User: What is the target, and where does the nanobody sit on it?

Target: MSIGGTARLARGKDVMAAVLDDTVMLMSAESDGYYGLDGVARAVWDRLETPATFDEVHAHLVAMFEHDPEAIRADLIAFVEDASAEGVLDVA

Starting nanobody: QVQLVETGGGLVQPGGSLRLSCTASGFRIRFATMTWYRQAPGKQRELVAVIEYFGSLTNYTDSVRGRFTISRDNTKNMVYLQMNSLKPEDTAVYYCNVYNSDSWGQGTQVTVSS

Predicted complex (target, then binder):
Amino acid sequence: MSIGGTARLARGKDVMAAVLDDTVMLMSAESDGYYGLDGVARAVWDRLETPATFDEVHAHLVAMFEHDPEAIRADLIAFVEDASAEGVLDVA
Amino acid sequence: QVQLVETGGGLVQPGGSLRLSCTASGFRIRFATMTWYRQAPGKQRELVAVIEYFGSLTNYTDSVRGRFTISRDNTKNMVYLQMNSLKPEDTAVYYCNVYNSDSWGQGTQVTVSS
């Protein structure tokens, strides 16, 4: 299913997180272990402290990174799909 | 524990090309920024290239910009460094790294000989 601009994104409900310097360390009941979010992945996680639409998160990233907005959109779609499959994000 | 294995190094002439690969196993590295470093004999390890989880977000040290390209395949848990127009000054052991950790692989030797 394609992620539309009005899709609602939120942090996964069963994820435990701890911040270590520039990295958010996550553990999810749906994953085989834990992993870190740094850089742009951390930026998405931080923005979703409160739920937001895909377009709102995209706009946030475009403002933060001086980079092609359409390339950011394509990468954000792939990230949301991966993170949803791991239980890190919820998509509605 | 993360294990990083660098491959693809070798001996090439100036102007040649090599493609380095970094395979990560063990600790999950999904969503992580990945980095290539290099260390020439008698010198400190230096940053070469950075790639975010968003594969279009990359950066390079000035001496390699335009000649080297970092890329990643998140489904294979791999990162690559395409090195073109190689110069003798690029001679070094190349290392990949995750989370700016103190955990290093063996590295892969690149030798550019005139």
């Amino acid at each position: 299913m394609s992620i539309g601009g009005t899709a609602r994104l939120a942090r996964g409900k069963d994820v435990m997180a701890a911040v270590l310097d520039d990295t958010v360390m996550l553990m999810s009941a749906e994953s085989d272990g834990y992993y870190g979010l740094d850089g742009v992945a951390r930026a998405v996680w931080d923005r979703l402290e409160t739920p937001a639409t895909f377009d709102e998160v995209h706009a946030h990233l475009v403002a933060m990174f001086e980079h092609d907005p359409e390339a950011i959109r394509a990468d954000l779609i792939a990230f949301v799909e991966d993170a949803s499959a791991e239980g890190v994000l919820d998509v509605a | 524990q993360v294990q990083l294995v660098e491959t693809g190094g070798g001996l090439v002439q100036p102007g040649g090309s090599l493609r380095l690969s970094c395979t990560a196993s063990g600790f999950r590295i999904r969503f992580a920024t990945m980095t290539w470093y290099r260390q020439a004999p008698g010198k400190q390890r230096e940053l070469v290239a950075v790639i975010e989880y968003f594969g279009s977000l990359t950066n390079y040290t000035d001496s390699v910009r335009g000649r080297f390209t970092i890329s990643r395949d998140n489904t294979k848990n791999m990162v690559y460094l395409q090195m073109n127009s190689l110069k003798p000054e690029d001679t070094a052991v190349y290392y990949c790294n995750v989370y700016n950790s103190d955990s290093w692989g063996q590295g892969t030797q690149v030798t550019v000989s005139s």

Advisor: The target is a PqqD family protein from Brevundimonas sp. Its site combines a strand carrying Tyr34 to Leu37, loop residues Asp38, Phe65 and His67, and helices bearing hydrophobic Val40, Leu76 and Phe79 alongside acidic Asp75, Asp82 and Glu86. The starting nanobody meets it mainly through CDR1 and CDR2. Numbering is sequential along each chain. All structures and binding outcomes here are computer predictions, not measurements.

User: Call the best design so far the template. What does p.Leu57Phe do to it?

Advisor: Predicted affinity increases greatly, and this variant becomes the template. In CDR2, Leu57 rests against target Val40, Phe65 and His67. Phenylalanine keeps those contacts and reaches Ile72, so the larger ring probably fills this mostly hydrophobic patch better.

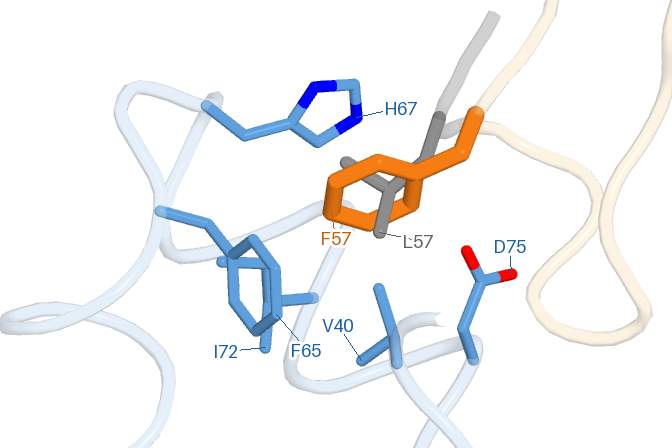
The p.Leu57Phe mutation, old side chain gray and new orange, with target Val40, Phe65, His67 and Ile72 in blue. Dashes in these pictures mark polar contacts in a single prediction; the text follows the consensus of the predictions, so the two can differ.

User: What about p.Arg28Asn with p.Phe57Ile?

Advisor: The pair brings a large predicted loss. In CDR1, Arg28 only grazes the target, whereas Asn28 contacts target Tyr35 and forms a backbone hydrogen bond with Tyr34. Ile57 loses the ring's contacts, merely brushing target His67. That suggests position 57 is responsible, though neither mutation is isolated here.

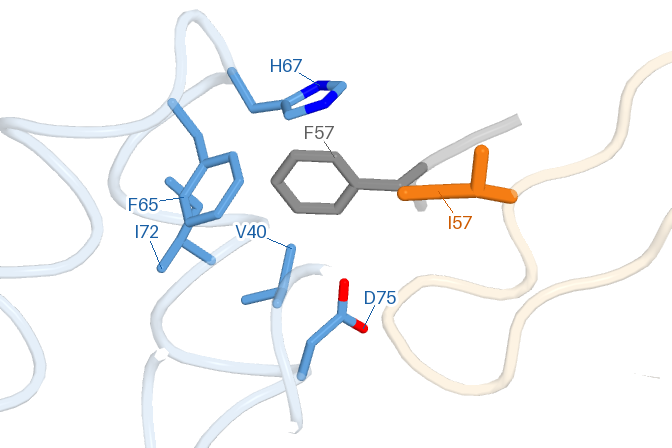
The p.Phe57Ile mutation beside target Val40, Phe65, His67 and Ile72.

User: And p.Arg30Lys with p.Phe57Tyr?

Advisor: The modelled interface deteriorates sharply. In CDR1, Arg30 forms salt bridges with target Asp82 and Glu86; lysine keeps only the latter. Tyr57 hydrogen-bonds to target Asp75 but leaves Val40, Phe65 and Ile72, perhaps drawn away by its hydroxyl. Either mutation could contribute.

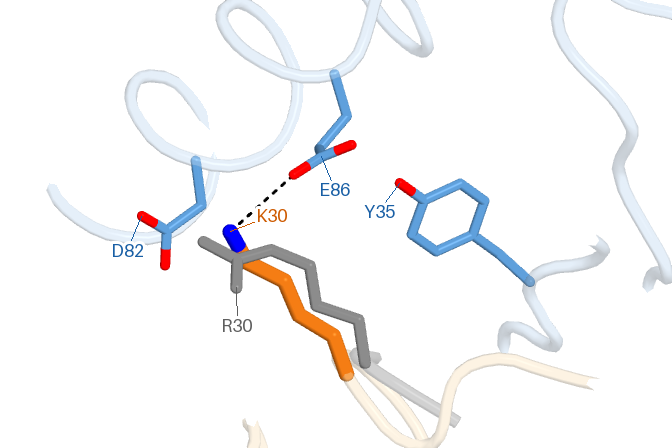
The p.Arg30Lys mutation beside target Tyr35, Asp82 and Glu86.

User: How does p.Tyr53Asn fare?

Advisor: It is predicted to weaken binding. Tyr53 in CDR2 lies against target Phe79 and hydrogen-bonds to Asp82, while asparagine contacts only Ala41. Apparently nothing in this variant makes up the difference.

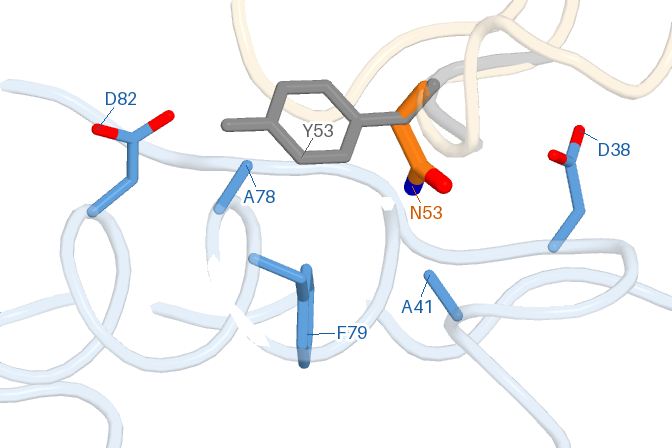
The p.Tyr53Asn mutation with target Ala41, Phe79 and Asp82.

User: What happens with p.Thr33Ile?

Advisor: Predicted affinity decreases. Thr33 in CDR1 hydrogen-bonds to target Asp38. Isoleucine still touches that residue but has no hydroxyl to offer its carboxylate, which probably explains the cost.

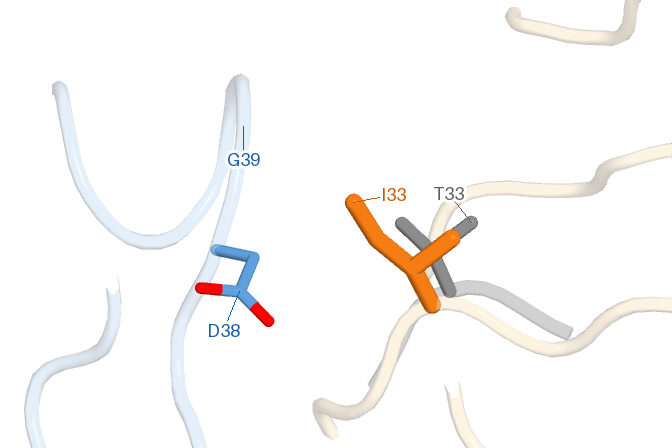
The p.Thr33Ile mutation near target Asp38 and Gly39.

User: And p.Tyr99Asn, in CDR3?

Advisor: This is predicted to impair binding severely. Tyr99's hydrogen bond to target Asp22 gives way to one with Asp38 and a contact with Thr23. Binder Arg30 also loses its salt bridge to target Asp82. These exchanges do not clearly explain so large an effect.

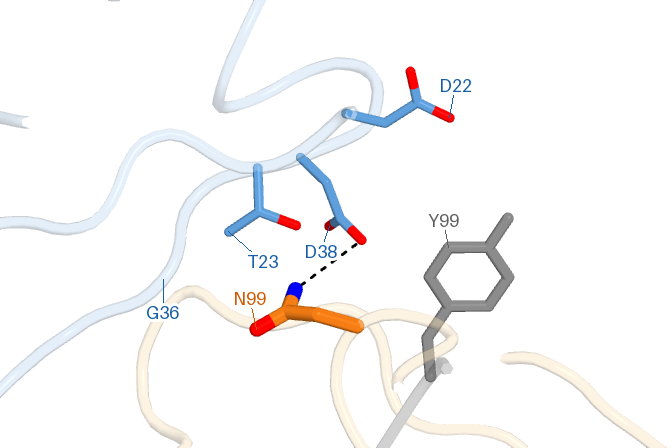
The p.Tyr99Asn mutation among target Asp22, Thr23 and Asp38.

User: What does p.Phe54Trp do?

Advisor: It gives a large predicted loss. Phe54 in CDR2 nestles among target Val40, Ala41, Val44, Leu61, Asp75, Leu76 and Phe79. Tryptophan retains all but Leu61, so the bulkier ring may sit less well in this hydrophobic pocket.

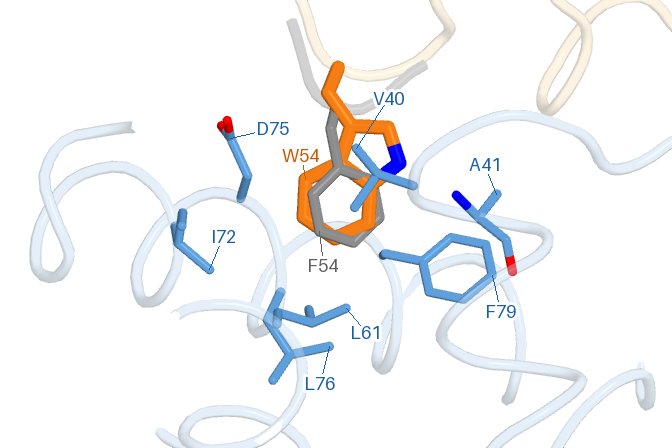
The p.Phe54Trp mutation among target Val40, Leu61, Leu76 and Phe79.

User: How about p.Glu52Arg?

Advisor: Predicted affinity decreases steeply. Glu52 in CDR2 accepts a hydrogen bond from the backbone of target Val40. Arginine's side chain cannot play that role and finds no lasting contact, despite the site's acidity. Binder Arg30 also parts from target Asp82.

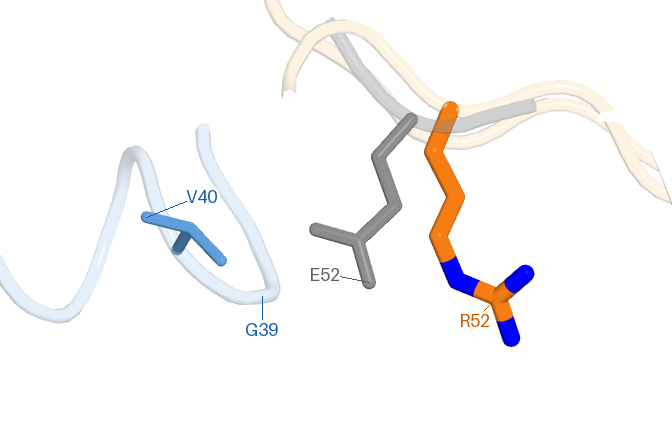
The p.Glu52Arg mutation near target Gly39 and Val40.

User: And p.Arg28Ser?

Advisor: Predicted binding is essentially unchanged, and the template stays. Both side chains only skim target Tyr34 and Tyr35, so the arginine's charge seems to contribute little.

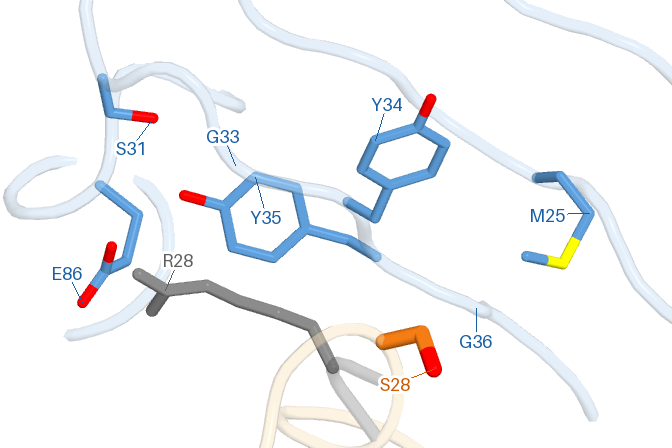
The p.Arg28Ser mutation with target Tyr34, Tyr35 and Glu86.

User: What follows from p.Phe27Val?

Advisor: The modelled interface deteriorates badly. Both residues contact target Tyr34 from CDR1, so the contacts offer no clear explanation. Valine may simply cover less of that ring.

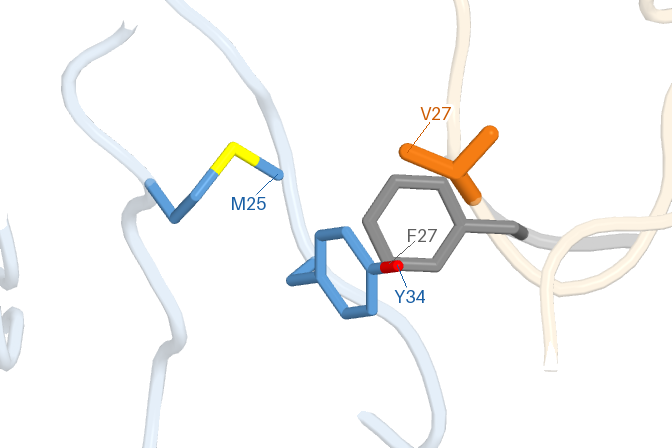
The p.Phe27Val mutation beside target Met25 and Tyr34.

User: What about p.Phe54Leu with p.Ser56Gln?

Advisor: Together they are predicted to weaken binding greatly. In the template, Phe54 fills its pocket and nearby Ser56 hydrogen-bonds to target His67 and Asp75. The variant cannot be placed reliably on the target, so its contacts, and each mutation's share of the loss, are unknown.

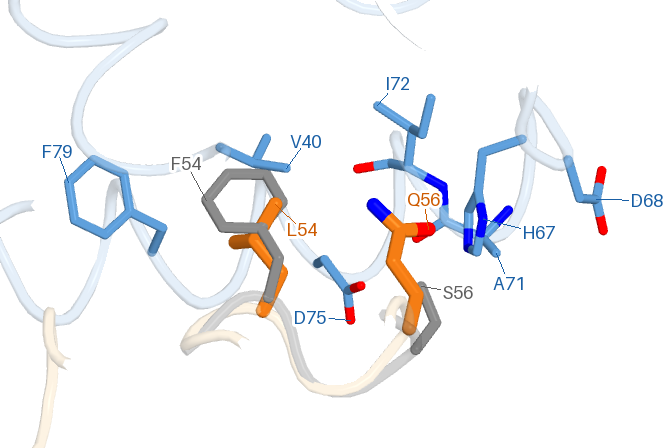
The p.Phe54Leu and p.Ser56Gln mutations laid onto the template's pose, with target Val40, His67, Asp75 and Phe79.

User: And p.Ala32Leu with p.Tyr53Ala?

Advisor: The pair is predicted to improve binding, and both mutations enter the template. In CDR1, Ala32 hardly reaches target Gly36, whereas leucine settles against it, plausibly using the room a glycine leaves. Ala53 gives up tyrosine's contacts with target Phe79 and Asp82 and just grazes Ala41. Leucine may outweigh that sacrifice, but neither mutation can be credited alone.

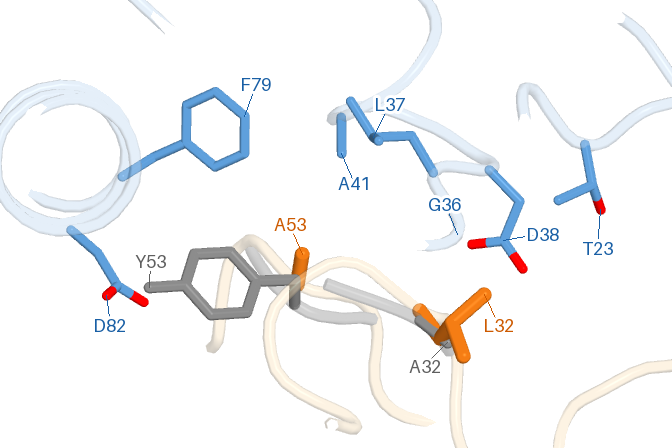
The p.Ala32Leu and p.Tyr53Ala mutations with target Gly36, Ala41, Phe79 and Asp82.

User: How does p.Tyr99Leu fare?

Advisor: Predicted affinity holds about level, so the template keeps tyrosine. Neither residue touches the target consistently in this background, which may be why the swap is tolerated.

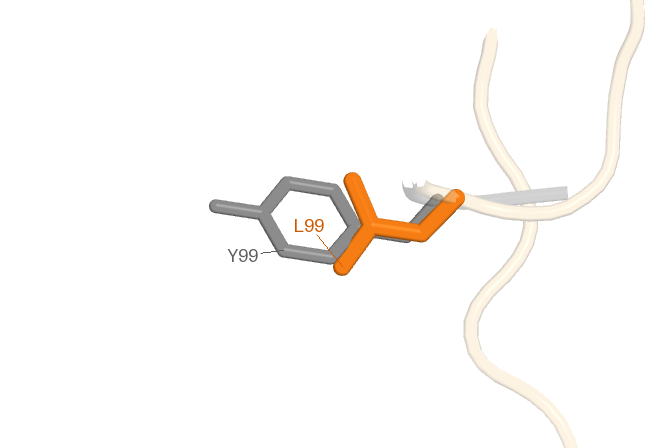
The p.Tyr99Leu mutation, with no target residue close enough to draw.

User: What does p.Glu52Thr do?

Advisor: It brings a predicted loss. The shorter threonine only brushes target Val40 and lacks glutamate's hydrogen bond to that backbone, as arginine does. Binder Arg30 also loses its salt bridge to target Glu86. Position 52 seems to need an acceptor with enough reach.

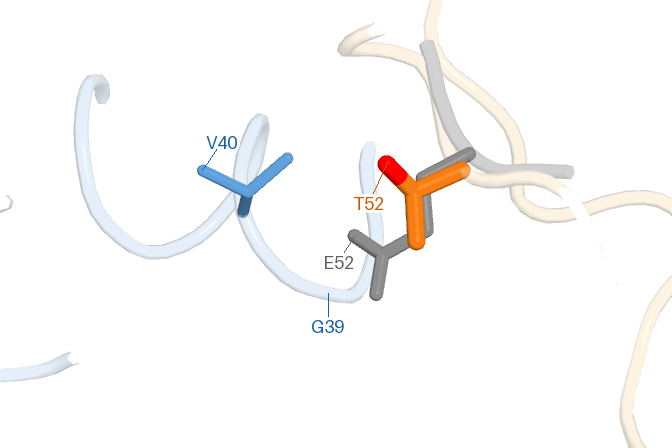
The p.Glu52Thr mutation near target Gly39 and Val40.

User: What about p.Phe31Ala with p.Ser56Ala?

Advisor: Predicted affinity decreases sharply. Phe31 in CDR1 spans strand and helix, touching target Tyr35, Leu37, Phe79, Asp82 and Ala83; of these, alanine keeps only Leu37 and Phe79. Ala56 retains backbone hydrogen bonds to target His67 and Asp75 but loses those of serine's hydroxyl. Both truncations could matter.

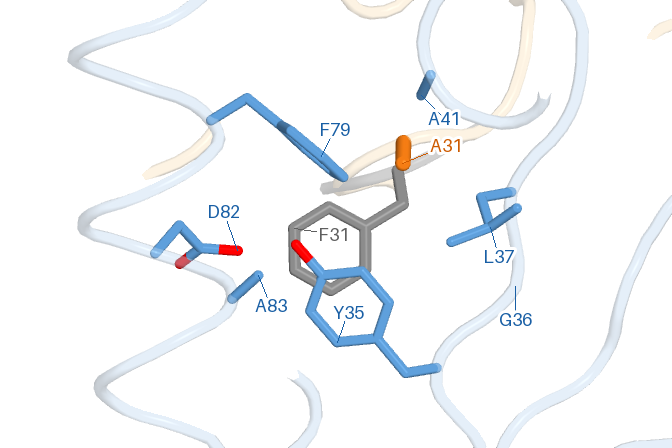
The p.Phe31Ala mutation among target Tyr35, Leu37, Phe79, Asp82 and Ala83.

User: And p.Arg30Ile with p.Ala53Arg?

Advisor: There is no appreciable predicted change, and the template stands. Ile30 keeps arginine's neighbours but loses the salt bridges to target Asp82 and Glu86. Arg53 reaches beyond alanine to form its own bridge with target Asp82 and contact Ala78 and Phe79. The effects may cancel.

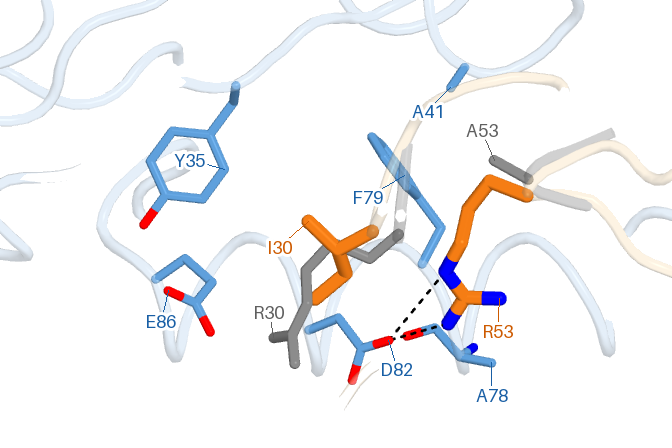
The p.Arg30Ile and p.Ala53Arg mutations with target Ala78, Phe79, Asp82 and Glu86.

User: What happens with p.Phe54Tyr and p.Phe57Asp?

Advisor: They are predicted to impair binding heavily. Tyr54 leaves target Val40, Val44, Leu61 and Leu76 and hydrogen-bonds to Asp82 instead. Asp57 holds none of phenylalanine's contacts. Polar groups probably suit these hydrophobic surfaces poorly, though the two effects cannot be separated.

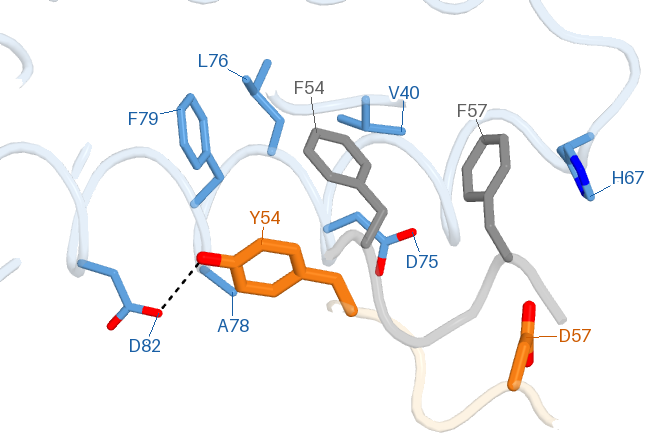
The p.Phe54Tyr and p.Phe57Asp mutations with target Val40, His67, Leu76, Phe79 and Asp82.

User: How about p.Arg28Asn alone?

Advisor: The modelled interface improves, and this variant becomes the template. Arg28 has no stable partner, while asparagine lies against target Tyr35, which serine only skims. Binder Glu52 also settles against target Val40, and framework Asn74 gains a hydrogen bond to target Asp82. This points to p.Phe57Ile as the cause of the earlier paired loss, although the template differs.

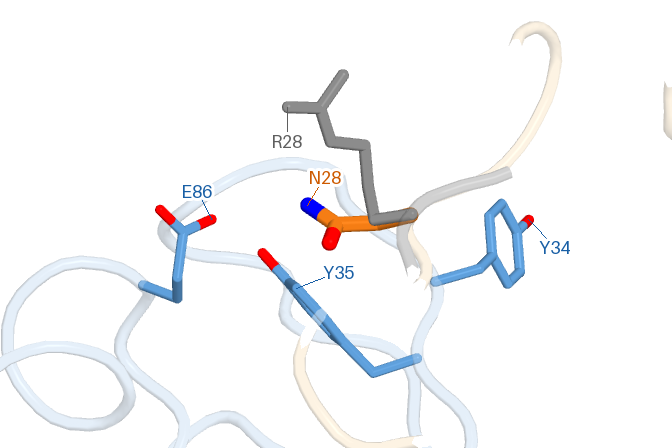
The p.Arg28Asn mutation beside target Tyr34, Tyr35 and Glu86.

User: Which design is best overall?

Advisor: The one carrying p.Arg28Asn, p.Ala32Leu, p.Tyr53Ala and p.Leu57Phe. It shows a large predicted gain over the start, and its interface is modelled with confidence.

Its sequence: QVQLVETGGGLVQPGGSLRLSCTASGFNIRFLTMTWYRQAPGKQRELVAVIEAFGSFTNYTDSVRGRFTISRDNTKNMVYLQMNSLKPEDTAVYYCNVYNSDSWGQGTQVTVSS

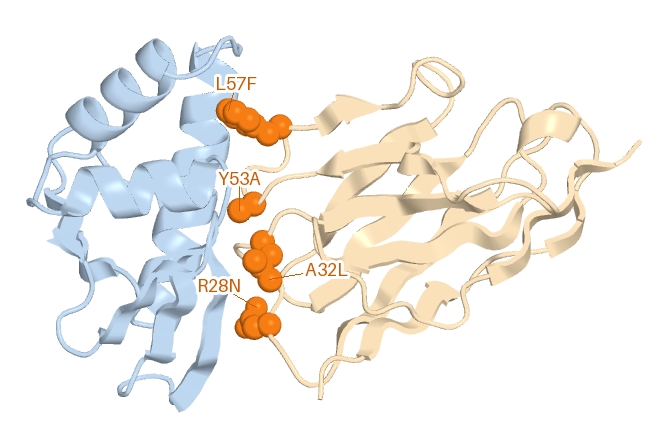
The whole final complex, target pale blue and binder pale orange, with side chains that differ from the start as orange spheres.

User: What does this target want from a binder?

Advisor: The predictions favor phenylalanine at binder position 54, in the pocket lined by target Val40, Leu61, Leu76 and Phe79, and at 57, against target Phe65, His67 and Ile72. They also favor keeping binder Phe27 and probably Phe31.

Around these rings, they favor binder Glu52 bonding to the target's Val40 backbone and binder Thr33 bonding to target Asp38. Binder Ser56, and an arginine within reach of target Asp82, look useful too, on evidence from paired mutations only. Along the target's strand, binder Asn28 is preferred, as is Leu32 when combined with Ala53.

In the binder, the predictions argue against tryptophan at 54, arginine or threonine at 52, isoleucine at 33, valine at 27, and asparagine at 53 or 99. Paired variants also caution against smaller or more polar residues at 54 and 57, even ones that gain a hydrogen bond.